Substitutions in a minibinder against UPF0102 protein HMP0721_0479

The target is UPF0102 protein HMP0721_0479 from Eubacteriaceae, with the sequence: MNDKGQNKQKGNRAEQLAADYLSREKRHQILARNYLTAFGEIDIISKDDETLVFTEVKYRENTDHGLPGQAVGKAKQRHIIQTALYYLQENAVDDRALRFDVIEVWQRDKDRLAIHHIENAFQADRDY

The starting design is a minibinder of 79 residues: MKKRKILNLYVPLENSEGKKYTMLVTLKAKMTEEDLDKKLERVGKKLIAKDEEDRKELFKIVRKAAKEAFKELKEENKQ

Predicted structure:
């Protein structure tokens, strides 16, 4: 079996788990998933009460004893922020609290996945 | 010379409960000072704050940042 199909399935499952976590446990309203633009993609766009949340979901294959150690790189942060700006413009959003989150998902054991939700993992600054 | 008609200002904030977020404030070069003051009143109501004292402190931060950015925007568009 080709690993490319399995990796896509793992990514899809991690994203679905993150979406379920955000909606069911964190009570977010899911507004969009896999929002794609020329600047990049945002995995989940949701609303936490009045705050608009842009979430990147990362699947980690190998986490030993602690929180995943890798942050979203600066280049990826820029793409996510620019994609979010495009979303804001297309939906005529202004004057709103925003948050950029990361959800990391990994296999805890054979049967269980684990989630680490990093609220406000990075921020858009001053202006764009 | 840069002449921005619209400036999307992102103000990073942390309230007294430690909740971090960014307030988006959209500024337009055509706005008057009065337009800005009215917008800031509405923005103040949307701040995520523990209580009214916390809201007032967050509002001071946002108002200062918005006023400074607005002044720069108006200067860019001054002929």
């Amino acid at each position: 079996m080709n690993d490319k199909g399995q990796n896509k399935q793992k990514g899809n499952r991690a994203e679905q788990l993150a979406a379920d976590y955000l909606s069911r446990e964190k009570r977010h309203q899911i507004l969009a998933r896999n929002y794609l633009t020329a600047f990049g993609e945002i995995d989940i766009i949701s609303k936490d009460d009045e705050t608009l949340v842009f979430t990147e979901v990362k699947y980690r294959e190998n986490t030993d004893h602690g929180l995943p150690g890798q942050a979203v790189g600066k280049a990826k942060q820029r793409h996510i922020i620019q994609t979010a700006l495009y979303y804001l413009q297309e939906n005529a959003v202004d004057d709103r609290a925003l948050r950029f989150d990361v959800i990391e998902v990994w296999q805890r054991d054979k049967d269980r996945l684990a989630i680490h939700h990093i609220e406000n993992a990075f921020q858009a600054d001053r202006d764009y | 010379m840069k002449k921005r008609k619209i400036l999307n200002l992102y103000v990073p904030l942390e309230n007294s409960e430690g909740k971090k977020y960014t307030m988006l404030v959209t500024l337009k070069a055509k706005m008057t000072e009065e337009d800005l003051d009215k917008k800031l009143e509405r923005v103040g109501k949307k701040l995520i704050a523990k209580d009214e004292e916390d809201r007032k402190e967050l509002f001071k931060i946002v108002r200062k940042a918005a006023k400074e950015a607005f002044k720069e925007l108006k200067e860019e568009n001054k002929q």

All structures and binding outcomes here are computed predictions, and none is measured.

Trial 1 makes M23N in the binder's second strand. In silico, the variant's affinity declines relative to the starting design, which remains the incumbent, or best design so far. Binder M23 rests against target R96 and A97, whereas the variant cannot be placed reliably on the target. The shorter, polar asparagine is probably a poor replacement for this nonpolar contact.

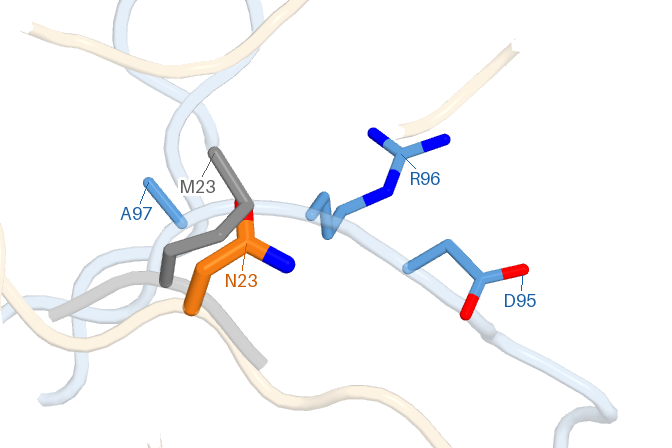
M23N near target D95, R96 and A97, with the old side chain in gray, the new one in orange and target residues in blue. These views use one predicted model apiece and draw its polar contacts as dashes; the text counts only contacts that most of the models share.

Trial 2 combines T22V/K46R, in the second strand and first helix. The change is predicted to hurt binding and is dropped. In the incumbent, binder T22 pairs its backbone with that of target L98, and binder K46 donates a hydrogen bond to the backbone of target D95. The variant yields no dependable complex, and the loss cannot be assigned to either substitution.

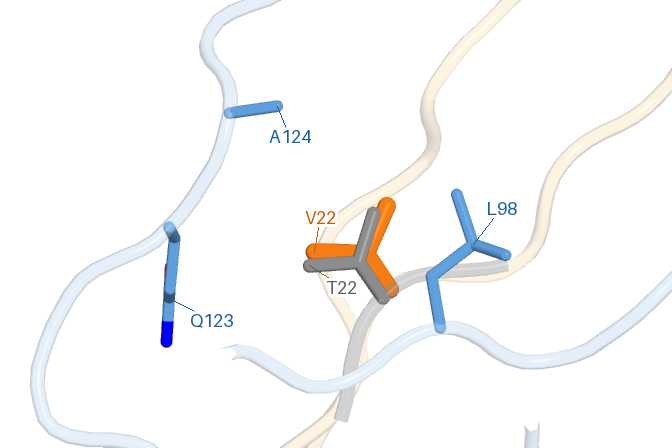
T22V with target L98, Q123 and A124.

Trial 3 makes M23F. With the incumbent as the baseline, it raises predicted affinity and is carried forward. Binder F23 keeps the methionine's contacts with target R96 and A97 and also reaches D95. The broad aromatic ring plausibly covers more of this stretch, where a target loop runs into a strand and even the charged residues offer backbone and aliphatic atoms for packing.

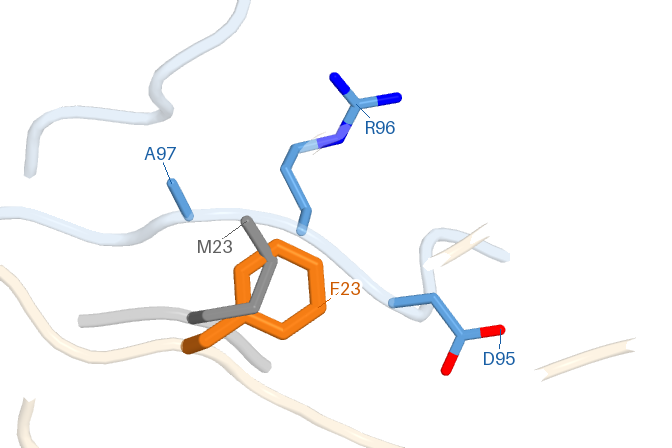
M23F with target D95, R96 and A97.

Trial 4 introduces L9D/Y21S, one in each binder strand. The variant's computed affinity falls far below the incumbent's. Binder L9 lies against target R126, and D9 forms a salt bridge with it instead. Binder Y21 contacts target A97 and hydrogen-bonds through its backbone to Q123, whereas S21 only grazes target L98, N120 and Q123. A further salt bridge appears between binder K19 and target E119. The new charge pairs apparently fail to make up for the lost packing, although the two substitutions cannot be judged separately.

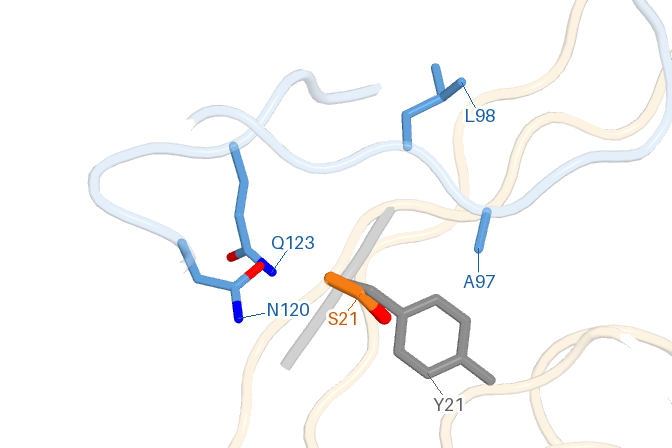
Y21S with target A97, L98, N120 and Q123.

Trial 5 places L13Q in the first strand. The change is predicted to hurt binding severely. Binder L13 only brushes target Q123, and Q13 makes no lasting contact, which hardly explains so large an effect. Elsewhere, binder L9, Y10 and Y21 lose their respective contacts with target R126, L98 and Q123, while binder N8 and Y10 gain hydrogen bonds to target D127 and Y10 meets target R126. The leucine may therefore help hold the binder's strands in position.

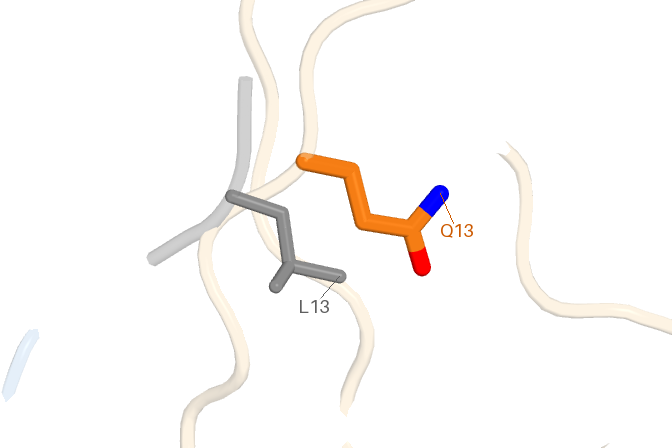
L13Q, with no target residue near enough to be drawn.

Trial 6 makes K46T in the first helix. Relative to the incumbent, it lowers predicted affinity. The lysine's hydrogen bond to the backbone of target D95 disappears, T46 finds no stable partner on the target, and binder F23 also loses touch with D95. Threonine is probably too short to span the gap between the helix and this target loop.

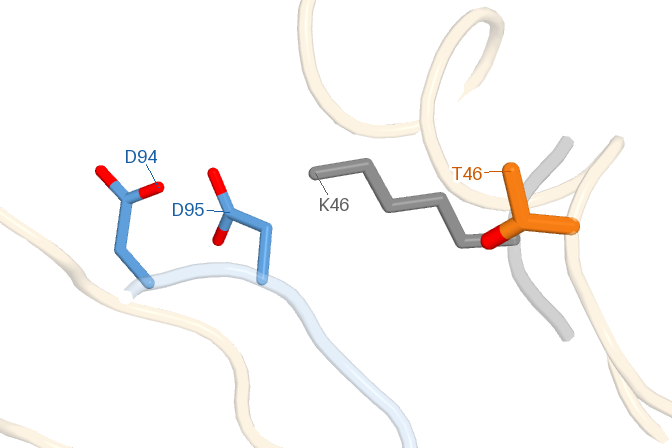
K46T with target D94 and D95.

Trial 7 makes F23D. In silico, affinity drops steeply from that of the incumbent. The ring at binder position 23 lies across target D95, R96 and A97, and with aspartate there is no trustworthy model of the complex. A likely reading is that the substitution both removes a packing surface and brings a negative charge close to target D95.

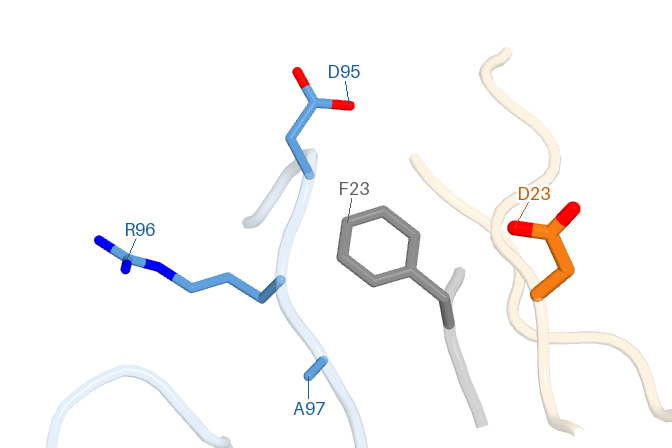
F23D with target D95, R96 and A97.

Trial 8 makes K46D. The change is expected to weaken binding greatly. Binder D46 loses the hydrogen bond to the backbone of target D95 and forms no consistent contact in its place. Farther away, binder R4 and L7 engage target D127, and binder L9 leaves target R126. Aspartate cannot donate the lysine's hydrogen bond, and repulsion from target D94 and D95 may explain why it fares worse than threonine.

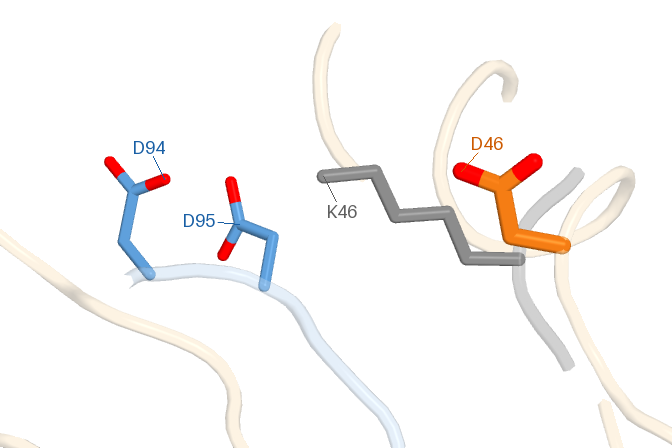
K46D with target D94 and D95.

Trial 9 places P12M in the first strand. With the incumbent as the baseline, it lowers modelled affinity. Binder P12 makes only glancing contact with target Q123 and A124. M12 sits more fully against Q123, but the backbone of binder Y21 loses its hydrogen bond to that residue. The added packing may not be worth this bond, or the proline may usefully restrain the backbone.

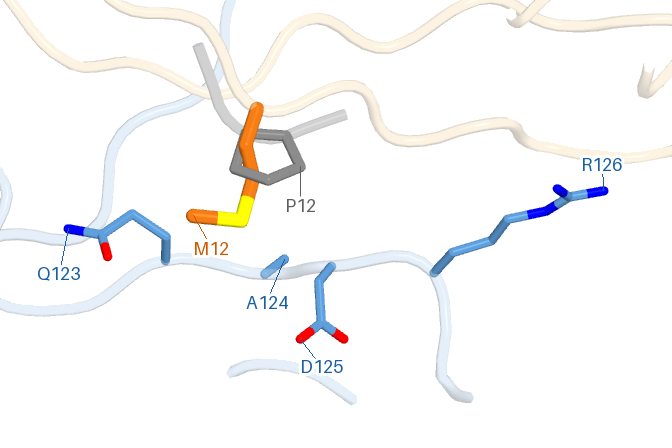
P12M with target Q123, A124, D125 and R126.

Trial 10 combines L9Y/F23K. The variant's computed affinity declines sharply relative to the incumbent. Beforehand, binder L9 contacts target R126 and binder F23 covers target D95 to A97; afterwards, the binder's placement is too uncertain to read contacts from. The result fits the poor showing of asparagine and aspartate at position 23, but L9Y may contribute as well.

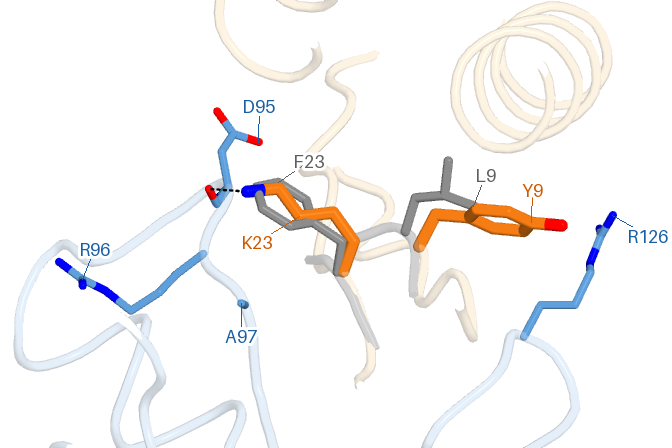
L9Y/F23K with target D95, R96, A97 and R126.

Trial 11 combines F23W/K46N. The change is predicted to hurt binding. Binder W23 contacts target D95, R96 and A97 as phenylalanine does, while N46 gives up the hydrogen bond to the D95 backbone and has no persistent target contact. Loss of the lysine is the likelier cause, given K46T and K46D, but the effect of tryptophan alone is unknown.

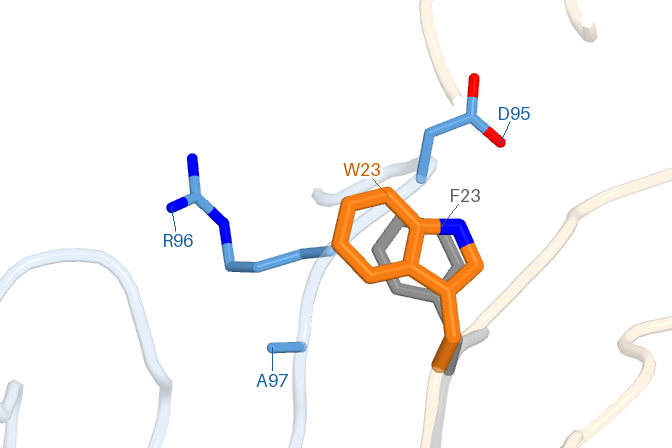
F23W with target D95, R96 and A97.

Trial 12 makes K46E. Against the incumbent, it lowers predicted affinity. Binder E46 just skims target D95, without the lysine's hydrogen bond, and binder R42 forms a new salt bridge to D95. That bridge may partly compensate, which would fit a milder loss than with aspartate. Neutral and acidic replacements both fall short, suggesting that this acidic loop favors a long, positively charged hydrogen-bond donor.

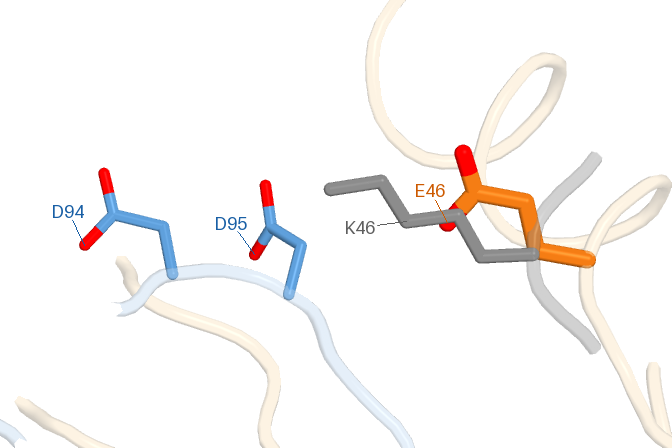
K46E with target D94 and D95.

Trial 13 places T26V in the second strand. In silico, affinity improves over the incumbent, and T26V is carried forward with M23F. Binder V26 keeps the hydrogen bond from its backbone to target D95 and adds packing against D94. Elsewhere, binder Y10 gains contact with target Y128, and binder L24 loses its backbone pairing with target D95. Valine has nearly the shape of threonine, with a methyl in place of the hydroxyl, so the gain plausibly comes from better nonpolar contact with the loop.

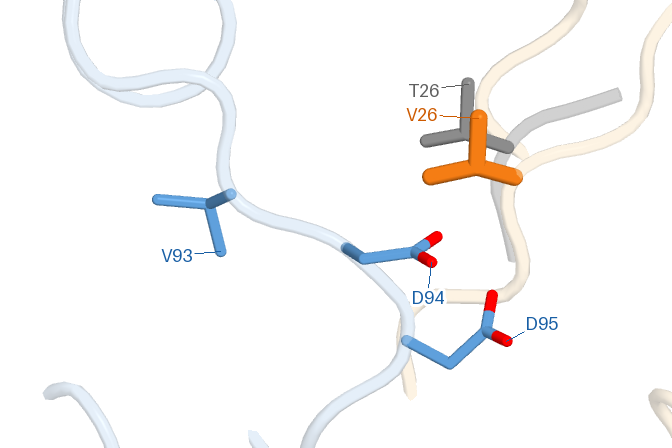
T26V with target V93, D94 and D95.

Trial 14 introduces Y10L/A65E, in the first strand and second helix. The change is predicted to help binding, and both substitutions join the incumbent. Binder Y10 contacts target L88, L98, A124, D125 and Y128, whereas the smaller L10 settles against A124 and the helix residue L85. Binder A65 has no regular target contact, but E65 lies along target R126 and forms a salt bridge with it. In addition, binder K20 gains a backbone hydrogen bond to target N120 and contact with Q123, binder L24 reaches target V93, and binder N8 no longer packs against target L85. The aliphatic fit, the new charge pair or both could account for the gain.

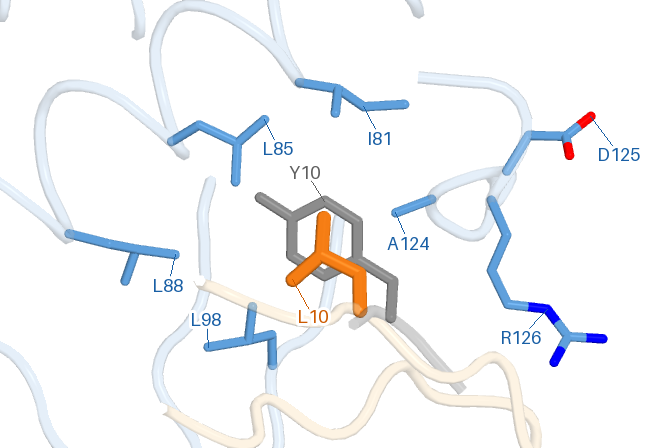
Y10L with target I81, L85, L88, L98, A124, D125 and R126.

Trial 15 makes L10A. With the new incumbent as the baseline, it lowers predicted affinity. Binder A10 still meets target A124 but no longer reaches L85. Binder K20, T22 and L24 also lose packing against target Q123, A124 and V93, respectively, although binder L9 gains contact with target R126. A methyl group appears too small to fill the space beside the target helix.

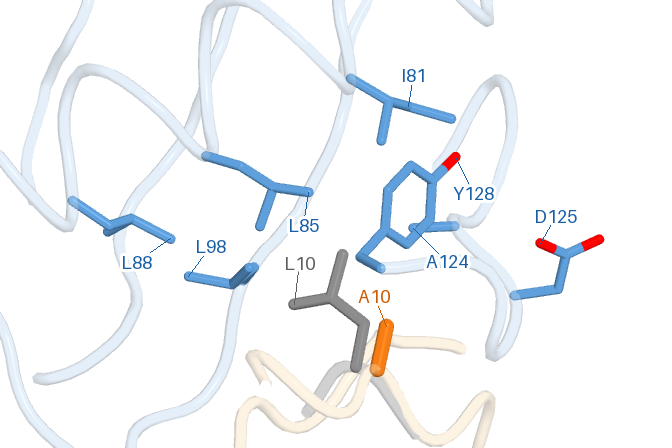
L10A with target I81, L85, L88, L98, A124, D125 and Y128.

Trial 16 combines N8I/K20E, one in each strand. The variant's computed affinity declines relative to the incumbent. Binder N8 lightly touches target L85, L88 and Q89, and I8 makes firmer contact with L85 and Q89. Binder E20 retains the lysine's backbone hydrogen bond to target N120 and its contact with Q123. These contacts do not explain the decline, and neither substitution is tested alone.

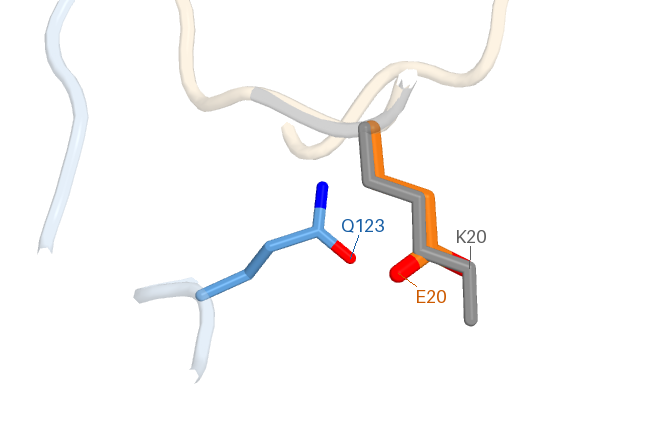
K20E with target Q123.

Trial 17 places L24V in the second strand. The change is predicted to be neutral for binding, and the incumbent keeps leucine. Both residues pair their backbone with target R96 and contact target L88 and L98, while valine trades contact with V93 for D95 and R96. The position seems to tolerate either aliphatic side chain, perhaps because the strand pairing and the contacts with both target leucines survive.

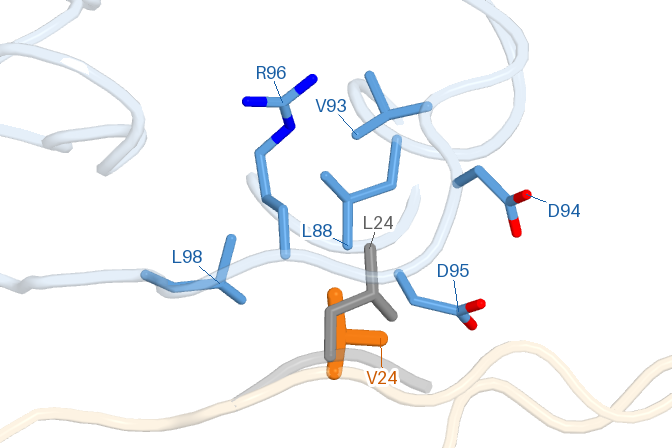
L24V with target L88, V93, D94, D95, R96 and L98.

Trial 18 places K39N in the first helix. It keeps predicted affinity at about the incumbent's level and is not adopted. Binder K39 forms salt bridges with target D94 and D95 and lies against D95, which N39 scarcely reaches. However, binder K46 gains a salt bridge to target D94, and binder V26 and L9 gain packing against target D95 and R126, respectively. These adjustments may offset the loss, or the original bridges may contribute little.

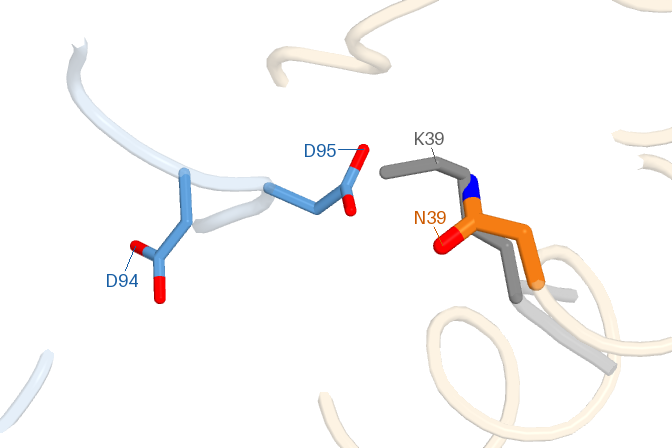
K39N with target D94 and D95.

The best design overall is that of trial 14, which carries Y10L/M23F/T26V/A65E and is predicted to bind far better than the starting design, with a confidently modelled interface. Its sequence is: MKKRKILNLLVPLENSEGKKYTFLVVLKAKMTEEDLDKKLERVGKKLIAKDEEDRKELFKIVRKEAKEAFKELKEENKQ

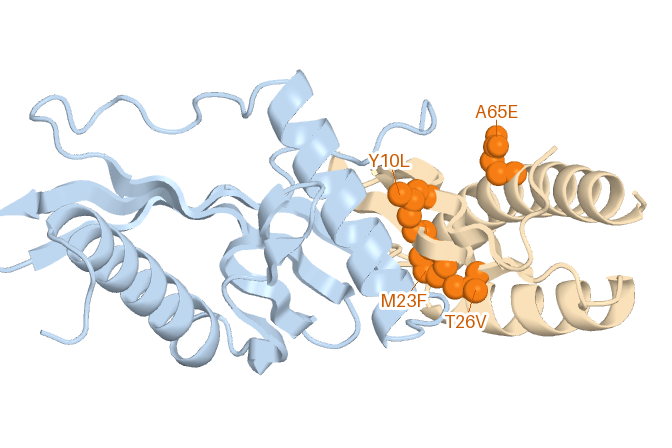
The whole final complex, with the target in pale blue, the binder in pale orange and the side chains that differ from the start as orange spheres.

The predictions favor a binder whose second strand pairs with the target's strand, through backbone hydrogen bonds from binder T22 and L24 to target L98 and R96, and carries nonpolar side chains alongside. Phenylalanine is preferred to methionine at binder position 23, over target D95 to A97, and valine to threonine at 26, beside target D94. Either leucine or valine serves at 24, against target L88 and L98. Around this strand, the predictions favor lysine at binder position 46 to reach the backbone of target D95, while the lysine at 39 is replaceable by asparagine. They also favor leucine at binder position 10, against target L85 and A124, together with glutamate at 65, opposite target R126, although that gain is seen only for the pair.

The substitutions to avoid are small polar or acidic residues at binder position 23, short or acidic ones at 46, and alanine at 10. Binder P12 and L13 are best retained despite their modest contacts near target Q123, as is probably Y21 against target A97, though it is changed only alongside L9. An added salt bridge or contact does not by itself raise predicted affinity, particularly when existing packing or hydrogen bonds are given up for it.